Scientist: The target is a TetR-like C-terminal domain-containing protein from Bacillales.

Target sequence: MLSSKGAPTFRTSFLTFVIEELEADVVTTTGLNEGLSHEIVLRFFGAAIVEIVEAWITGGLTEPAEVVARQMGSLLDRNL

Starting nanobody, numbered sequentially: EVQLVESGGGLVQPGGSLRLSCAASGVTSSTAITGWFRQAPGKGREFVATHRTPNDPARTNYADSVKGRFTISRDNAGNSVYLQMNSLRAEDTAVYYCLFFLLSSGKGYYISLYWGQGTQVTVSS

The two are predicted to dock like this:
């Protein structure tokens, strides 16, 4: 977990970035997430990615960065 | 493969300035968010600044403790990110790390996450 100094700013900045990058490609009119709110889906996955990155930065996840990044990508691929 | 190398650390007196660099070899002009973090001895890692590539001033943010003194920027000719540190104080003494996060979508989701080895900044009279 990050030091309490600056953690909210980091989380907000990172979350905004992730939501913006996912926004155009998340589909809720067909497929796995048909009928779900586009905003709820974006916030769900965005928050999850930010939490995983924060855990990795603080040492709560000990896997190499490449493994963490690959598994986050796989989670998106399997669920979006 | 992307590699991050931080440099520019050193010993400086209070009130002085340093410019840190983070060279990211292997990164092209993909959209990325970068962060500078620091860790003082015996303390947890502290967020310092974020910068979005391509450069977007509305997406550049600083921790309150450094706002107005530190400026993050990017080399337009390359994949280097800089942290200009002015009006340095003893409490800025730490190892400074940069982090790159890339998220690519469209034909599948690709995430890249990189963390450098750090560069020491010591502010002491």
């Amino acid at each position: 977990m990050l030091s309490s100094k600056g953690a909210p700013t980091f989380r907000t900045s990172f979350l905004t970035f992730v939501i913006e990058e996912l926004e155009a490609d998340v589909v809720t009119t067909t497929g796995l997430n048909e009928g779900l709110s586009h905003e709820i889906v974006l916030r769900f996955f965005g928050a999850a990615i930010v939490e995983i990155v924060e855990a990795w930065i603080t040492g709560g996840l000990t896997e190499p960065a490449e493994v963490v990044a690959r598994q986050m990508g796989s989670l998106l691929d399997r669920n979006l | 493969e992307v590699q991050l190398v931080e440099s520019g650390g050193g010993l400086v007196q209070p009130g002085g300035s340093l410019r840190l660099s983070c060279a990211a070899s292997g990164v092209t002009s993909s959209t990325a968010i970068t962060g500078w973090f620091r860790q003082a001895p015996g303390k947890g890692r502290e967020f310092v600044a974020t910068h979005r590539t391509p450069n977007d001033p509305a997406r550049t943010n600083y921790a309150d403790s450094v706002k107005g003194r530190f400026t993050i920027s990017r080399d337009n000719a390359g994949n280097s990110v800089y942290l200009q540190m002015n009006s340095l104080r003893a409490e800025d003494t730490a190892v400074y790390y940069c982090l790159f996060f890339l998220l690519s979508s469209g034909k599948g989701y690709y995430i890249s996450l990189y963390w450098g080895q750090g560069t020491q900044v010591t502010v002491s009279s």

All structures and binding changes here are computed predictions rather than measurements.

The first design combines R52T, G106Y, G108P and L113G. What do these residues touch beforehand?

Colleague: Arg52 meets the target's Phe17 and forms salt bridges with Glu20 and Glu21. Leu113 rests on Trp56 and Ala65, while the glycines graze Asp25 and Asp77. The design is predicted to bind much worse. Thr52 loses both salt bridges and Gly113 leaves little hydrophobic contact, so either could contribute.

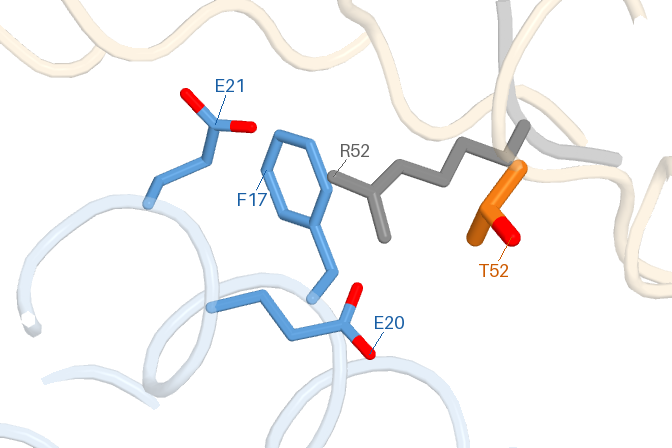
R52T beside the target's Phe17, Glu20 and Glu21, with the old side chain gray, the new one orange and target residues blue. Here and below, any dashes link polar atoms that lie close in one sampled model; the text follows the consensus of the predictions, so the two can differ.

Scientist: What about T31G, I33A, G108T and I111L?

Colleague: In CDR1, Thr31 touches the target's Phe17, and Ile33 covers Ser13, Phe14 and Phe17. In CDR3, Gly108 skims Asp77 and Ile111 meets Ala69, Met72 and Gly73. The combination is predicted to be very damaging. No reliable binding arrangement emerges, so contacts cannot explain why.

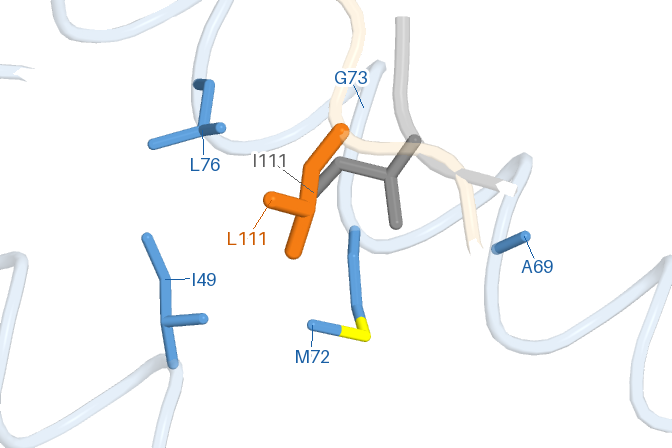
I111L near the target's Ala69, Met72 and Gly73.

Scientist: And R52Y, L99R, F101M and L113Y?

Colleague: Arg52 and Leu113 start as before. Leu99 touches the target's Ile57, and Phe101 sits among Phe14, Phe17, Val18, Ile49 and Val53. This design is predicted to bind much worse, again with an uncertain placement. A charged arginine beside nonpolar residues is one possible cost.

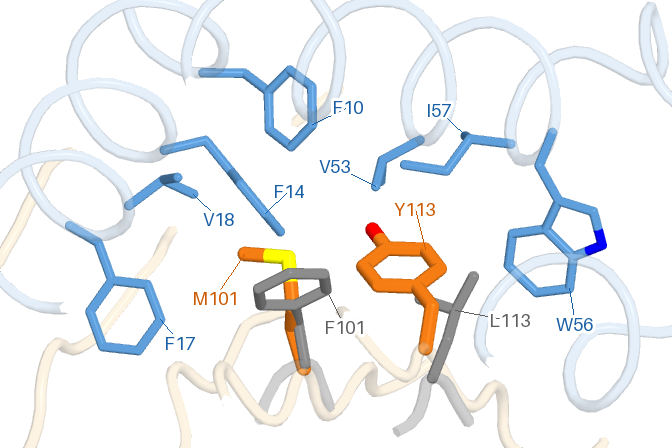
F101M and L113Y, overlaid on the earlier design's pose, near the target's Phe14, Val53 and Trp56.

Scientist: How do F101L, S105H, Y109I and I111F fare?

Colleague: Phe101 and Ile111 occupy those hydrophobic patches, and Ser105 hydrogen-bonds to the target's Asp25 and Glu21 backbone. Tyr109 lies against Leu22, Leu76, Asp77 and Leu80, with a backbone hydrogen bond to Asp77. Together the mutations are predicted to be highly damaging. His105 keeps its bonds and Phe111 reaches Ile49, but Leu101 loses Val18 and Ile49, and Ile109 loses Asp77 and Leu80. Both lost rings may matter.

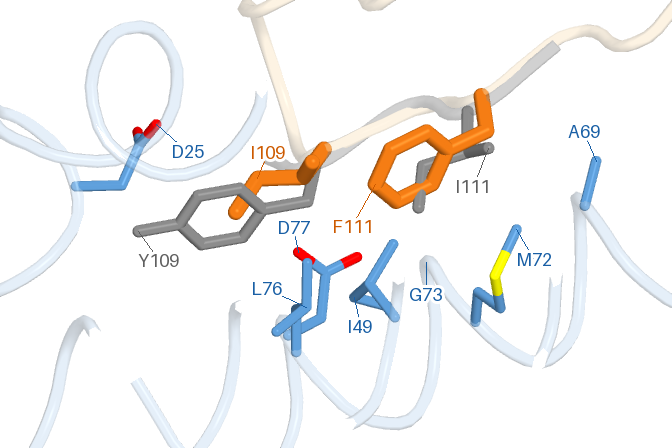
Y109I and I111F near the target's Ile49, Met72, Leu76 and Asp77.

Scientist: What does L103T do alone?

Colleague: Leu103 nestles against the target's Val18, Glu21 and Leu22. With threonine, the nanobody is predicted to bind much worse. Thr103 hydrogen-bonds to Glu21 but gives up the hydrophobic contacts, and the binder's Ser105 loses its bond to the Glu21 backbone. One new polar bond apparently cannot replace leucine's packing.

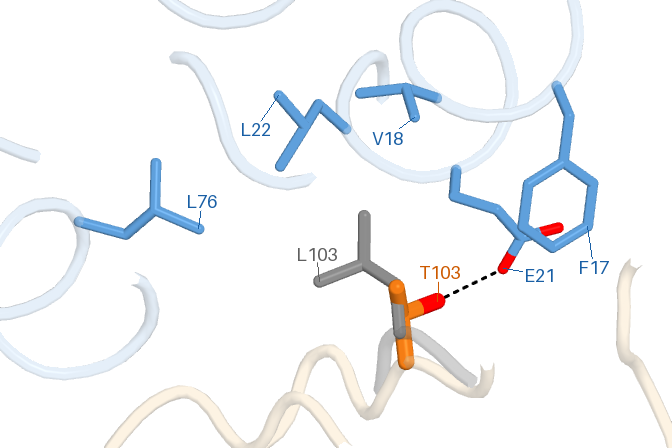
L103T beside the target's Val18, Glu21 and Leu22.

Scientist: And L103N, replacing that same leucine?

Colleague: That is also predicted to be very damaging. There is no trustworthy pose to inspect, but asparagine is close to leucine in size, which suggests that nonpolar character matters here.

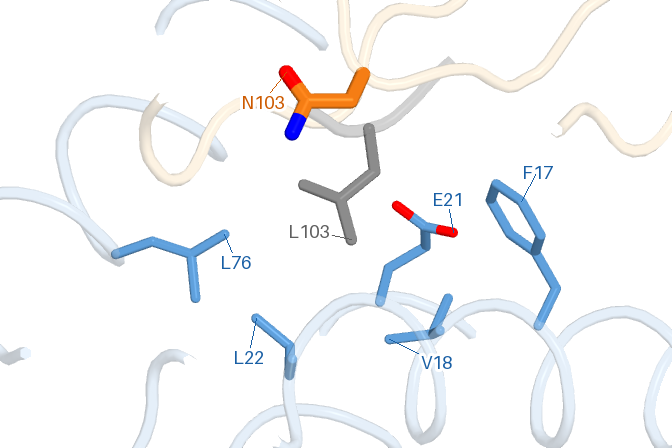
L103N near the target's Val18, Glu21 and Leu22.

Scientist: What happens with I33F?

Colleague: Ile33 contacts the target's Ser13, Phe14 and Phe17. The mutant is predicted to bind better and becomes the best design so far. Phe33 keeps all three and adds Phe10, probably filling out this aromatic cluster. That seems to outweigh some losses, including the salt bridge from the binder's Arg52 to Glu21.

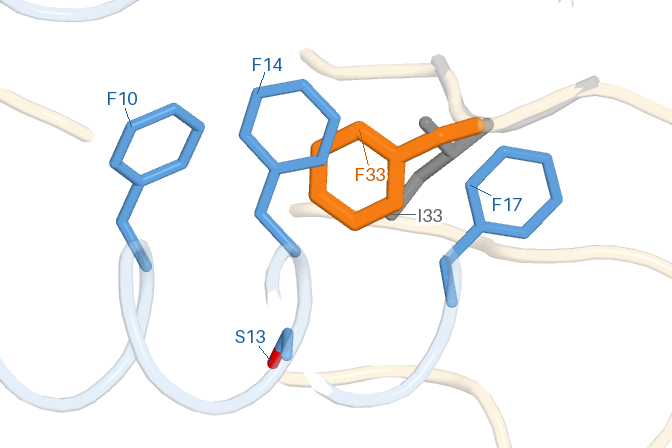
I33F among the target's Phe10, Ser13, Phe14 and Phe17.

Scientist: With Phe33 carried forward, what about L113F?

Colleague: Leu113 rests on the target's Trp56 and Ala65. Phenylalanine there is predicted to bind worse. It adds Val53, Val68, Ala69 and Met72, while the binder's Leu99 loses Ile57. The extra contacts don't explain the decline, though the ring may crowd its surroundings.

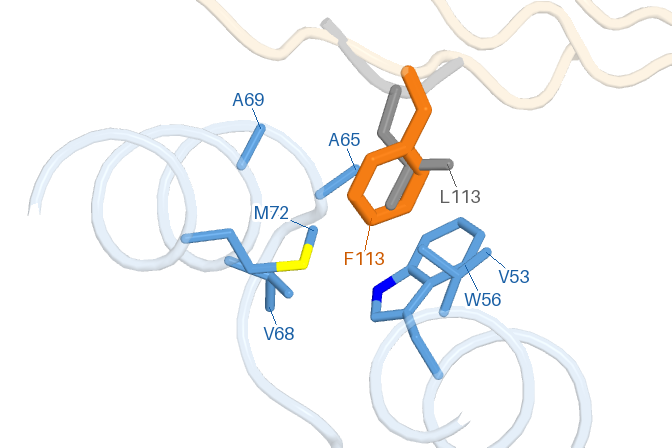
L113F near the target's Val53, Trp56, Ala65 and Met72.

Scientist: And L113Y, at the same site?

Colleague: The predicted damage is large. Tyrosine reaches the same target residues as phenylalanine, so the further cost may come from putting a hydroxyl among mostly nonpolar groups.

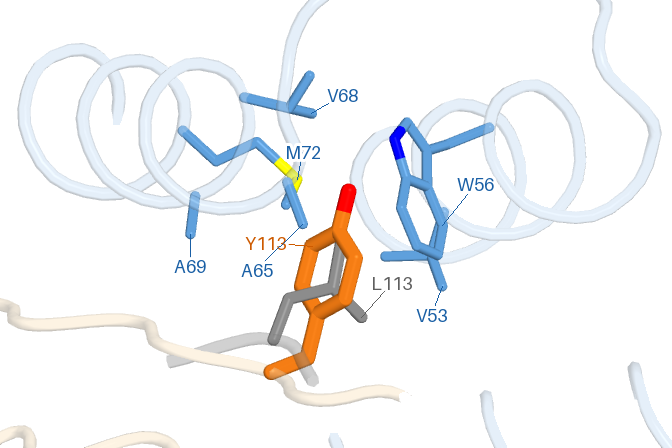
L113Y near the target's Val53, Trp56, Ala65 and Met72.

Scientist: Next come T31K, L103Y, Y109N and L113V.

Colleague: Thr31 now touches the target's Phe17 and Glu21, and Leu103 meets Glu21 and Leu22. Tyr109 spans Leu22, Asp25, Leu76, Asp77 and Leu80, and Leu113 remains against Trp56 and Ala65. The design is predicted to bind far worse. Tyr103 gains a hydrogen bond to Asp25, but Asn109 makes no lasting contact. Losing that broad footprint is a plausible cause.

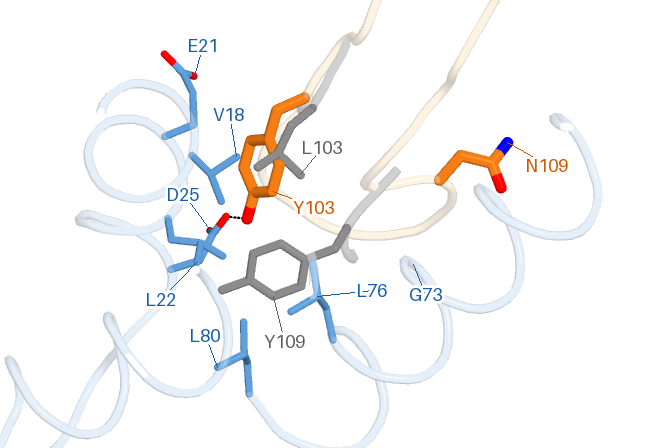
L103Y and Y109N near the target's Leu22, Asp25, Leu76 and Leu80.

Scientist: What of F33L, Y109W, I111V and S112N?

Colleague: Phe33 fills the target's aromatic cluster, Tyr109 has that broad footprint, Ile111 covers Ala69, Met72 and Gly73, and Ser112 brushes Ala69. This set is predicted to be damaging. Trp109 preserves tyrosine's contacts and Asn112 settles against Ala69, but Leu33 loses Phe10 and Ser13, and Val111 retains only Met72. The two smaller side chains are the likelier causes.

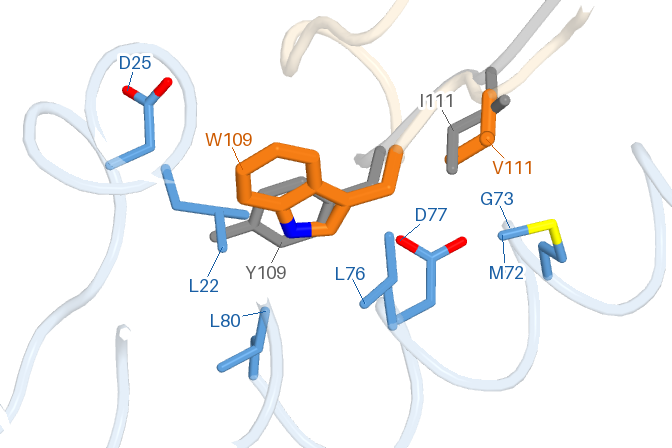
Y109W and I111V near the target's Leu22, Met72, Leu76 and Asp77.

Scientist: And F33Y, F101G, G108S and L113F?

Colleague: Phe33 lies in its cluster, and Phe101 contacts the target's Phe14, Phe17, Ile49 and Val53. Gly108 skims Asp77, and Leu113 meets Trp56 and Ala65. The result is predicted to bind much worse. Tyr33 adds a hydrogen bond to Ser13, but Gly101 hardly reaches Phe17, probably leaving a cavity. Phe113 is also unfavorable alone.

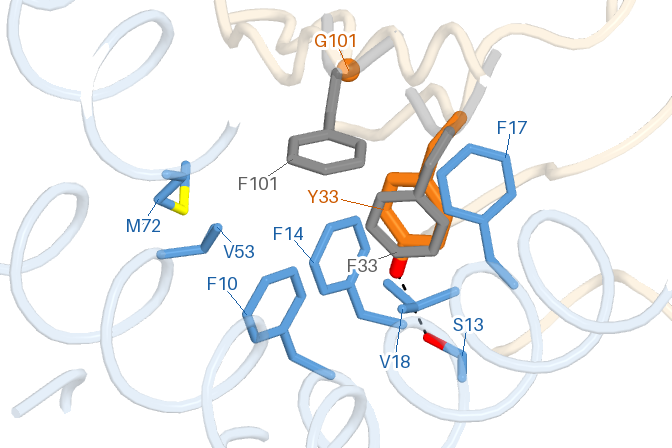
F33Y and F101G near the target's Phe10, Ser13, Phe14 and Phe17.

Scientist: How about T31R, R52Y, S105R and Y109W?

Colleague: Thr31 touches the target's Phe17 and Glu21, while Arg52 meets Thr16 and Phe17 and pairs with Glu20. Ser105 hydrogen-bonds to Asp25, and Tyr109 lies across Leu22, Leu76 and their neighbors. The combination is predicted to be advantageous, so all four join Phe33 in the best design so far.

Arg31 forms a salt bridge with Glu21. Tyr52 gives up the Glu20 bridge but lies along Ser13, Thr16 and Phe17. Arg105 leans on Asp25 without the hydrogen bond, and Trp109 extends to Val26. Charge pairing and wider aromatic coverage may both help, but no single mutation can take the credit.

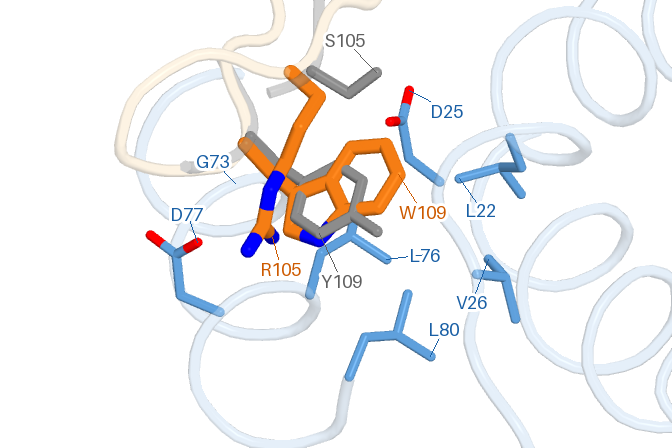
Y109W and S105R near the target's Leu22, Asp25, Val26 and Asp77.

Scientist: From there, what do Y52W, T53V, F101K and S112A do?

Colleague: Tyr52 has those contacts, and Phe101 is surrounded by the target's Phe14, Phe17, Val18, Ile49 and Val53. Thr53 grazes Phe17 and Glu20, and Ser112 grazes Ala69. Much worse binding is predicted. Trp52 gains a hydrogen bond to Glu20, but Lys101 keeps only Phe14. A charge probably suits this hydrophobic pocket poorly.

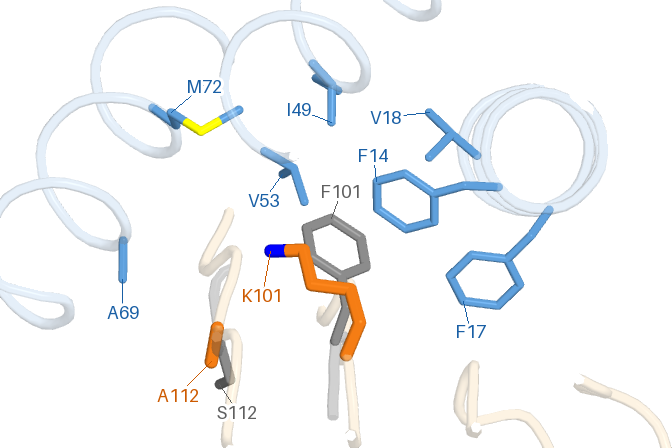
F101K and S112A near the target's Phe14, Val53 and Ala69.

Scientist: What about P54R?

Colleague: Pro54, in CDR2, has no consistent target contact. The mutation is predicted to be tolerated, with binding about the same, and is not carried forward. Arg54 forms a salt bridge with the target's Glu21 and a hydrogen bond to the Glu20 backbone. Small packing losses at the binder's Tyr52 and Phe101 may offset these gains.

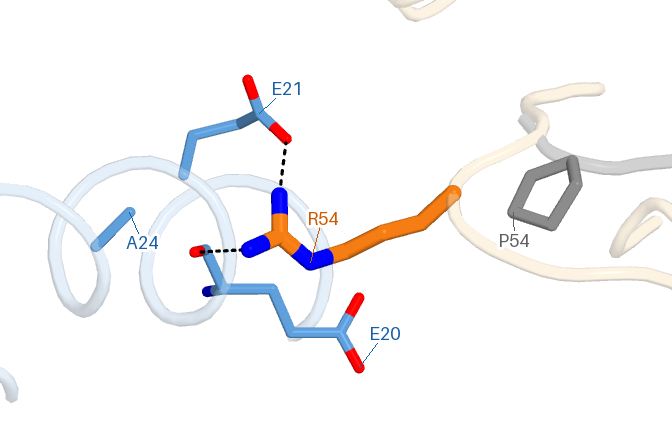
P54R beside the target's Glu20 and Glu21.

Scientist: And A32V, L99F, L103R and R105Y?

Colleague: Ala32 brushes the target's Phe17, and Leu99 only skims Trp56 and Ile57. Leu103 meets Glu21 and Leu22, and Arg105 leans on Asp25. This design is predicted to bind worse. Phe99 settles against Val53, Trp56 and Ile57, and Arg103 forms salt bridges with Glu21 and Asp25. However, Arg103 leaves Leu22 and Tyr105 loses steady contact, which may cost more.

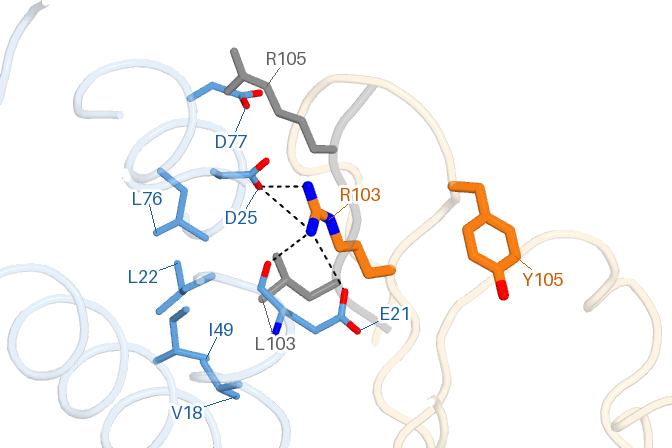
L103R and R105Y near the target's Glu21, Leu22 and Asp25.

Scientist: How do R31H, T53L, F101M and R105K compare?

Colleague: Arg31 pairs with the target's Glu21, Thr53 grazes Phe17 and Glu20, Phe101 fills its pocket, and Arg105 touches Asp25. These mutations are predicted to be strongly damaging. Lys105 keeps its contact, but His31 trades the salt bridge for a hydrogen bond, and Met101 misses Val18 and Ile49. Flexible methionine may fill the pocket less well than a ring.

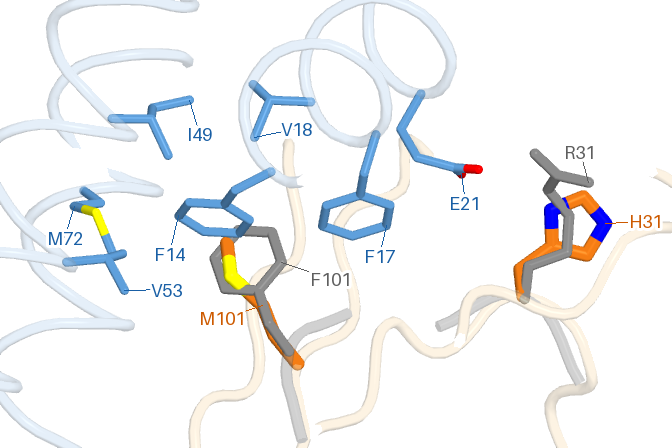
F101M and R31H near the target's Val18, Glu21 and Ile49.

Scientist: What does S112D change?

Colleague: Ser112 makes only glancing contact with the target's Ala69. Aspartate is predicted to be tolerated, leaving binding essentially unchanged, and serine stays. Asp112 is just as peripheral, which probably explains why the charge matters little.

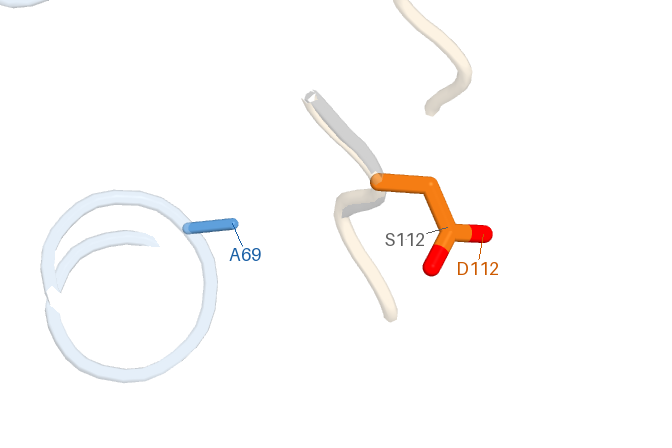
S112D beside the target's Ala69.

Scientist: And R31H, L99V, F101I and I111W?

Colleague: Arg31 pairs with the target's Glu21, Leu99 skims Trp56 and Ile57, Phe101 fills its pocket, and Ile111 covers Ala69, Met72 and Gly73. The design is predicted to bind worse. His31 loses the salt bridge, Val99 loses contact, and Ile101 retains only Phe14. Trp111 reaches Phe14, Ile49 and Leu76, perhaps partly making up for the missing ring.

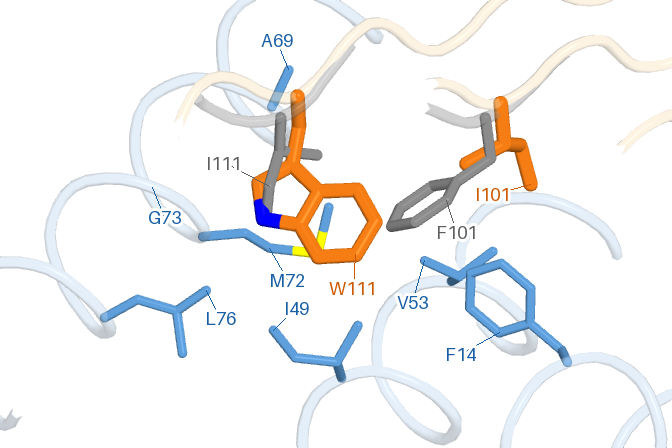
I111W and F101I near the target's Phe14, Ile49, Met72 and Leu76.

Scientist: Which design is best overall?

Colleague: The one carrying T31R, I33F, R52Y, S105R and Y109W. It is predicted to bind far better than the starting nanobody, with a confidently modelled interface.

Final sequence: EVQLVESGGGLVQPGGSLRLSCAASGVTSSRAFTGWFRQAPGKGREFVATHYTPNDPARTNYADSVKGRFTISRDNAGNSVYLQMNSLRAEDTAVYYCLFFLLSRGKGWYISLYWGQGTQVTVSS

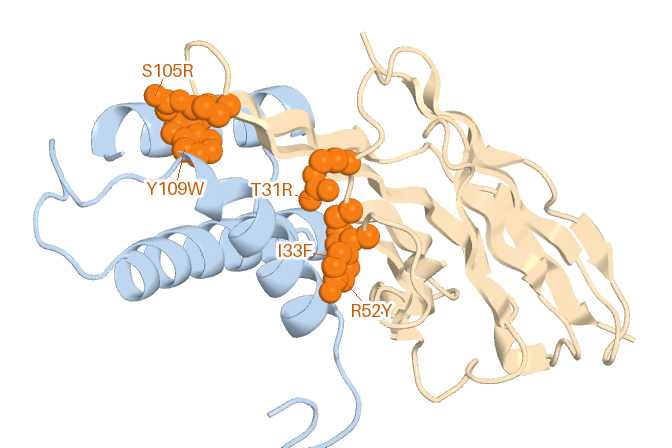
The final complex, with the target pale blue, the binder pale orange and side chains that differ from the start as orange spheres.

Scientist: So what does this target want from a binder?

Colleague: The predictions favor aromatic rings on its hydrophobic helical surface. The binder's Phe33, the only gain isolated to one mutation, meets the target's Phe10, Phe14 and Phe17. Phe101 fills the neighboring pocket, and every design replacing it fares worse, though always with other mutations present. Trp109 spans Leu22 to Leu80 across two parts of the chain, and Tyr52 lies against Phe17.

Medium-sized aliphatic side chains suit Leu103, Ile111 and Leu113, while the framework's Phe37, Phe47 and Trp115 cover the target's Phe10, Trp56 and Ile57. The binder's Arg31, Arg59 and Arg105 face the acidic Glu21, Glu20 and Asp25, although another salt bridge from position 54 brings no predicted gain.

The predictions argue against polar residues at 103, aromatic rings at 113, and shrinking the side chains at 33, 101 or 109. Extra contacts alone are an unreliable guide, especially when they come at the expense of hydrophobic packing.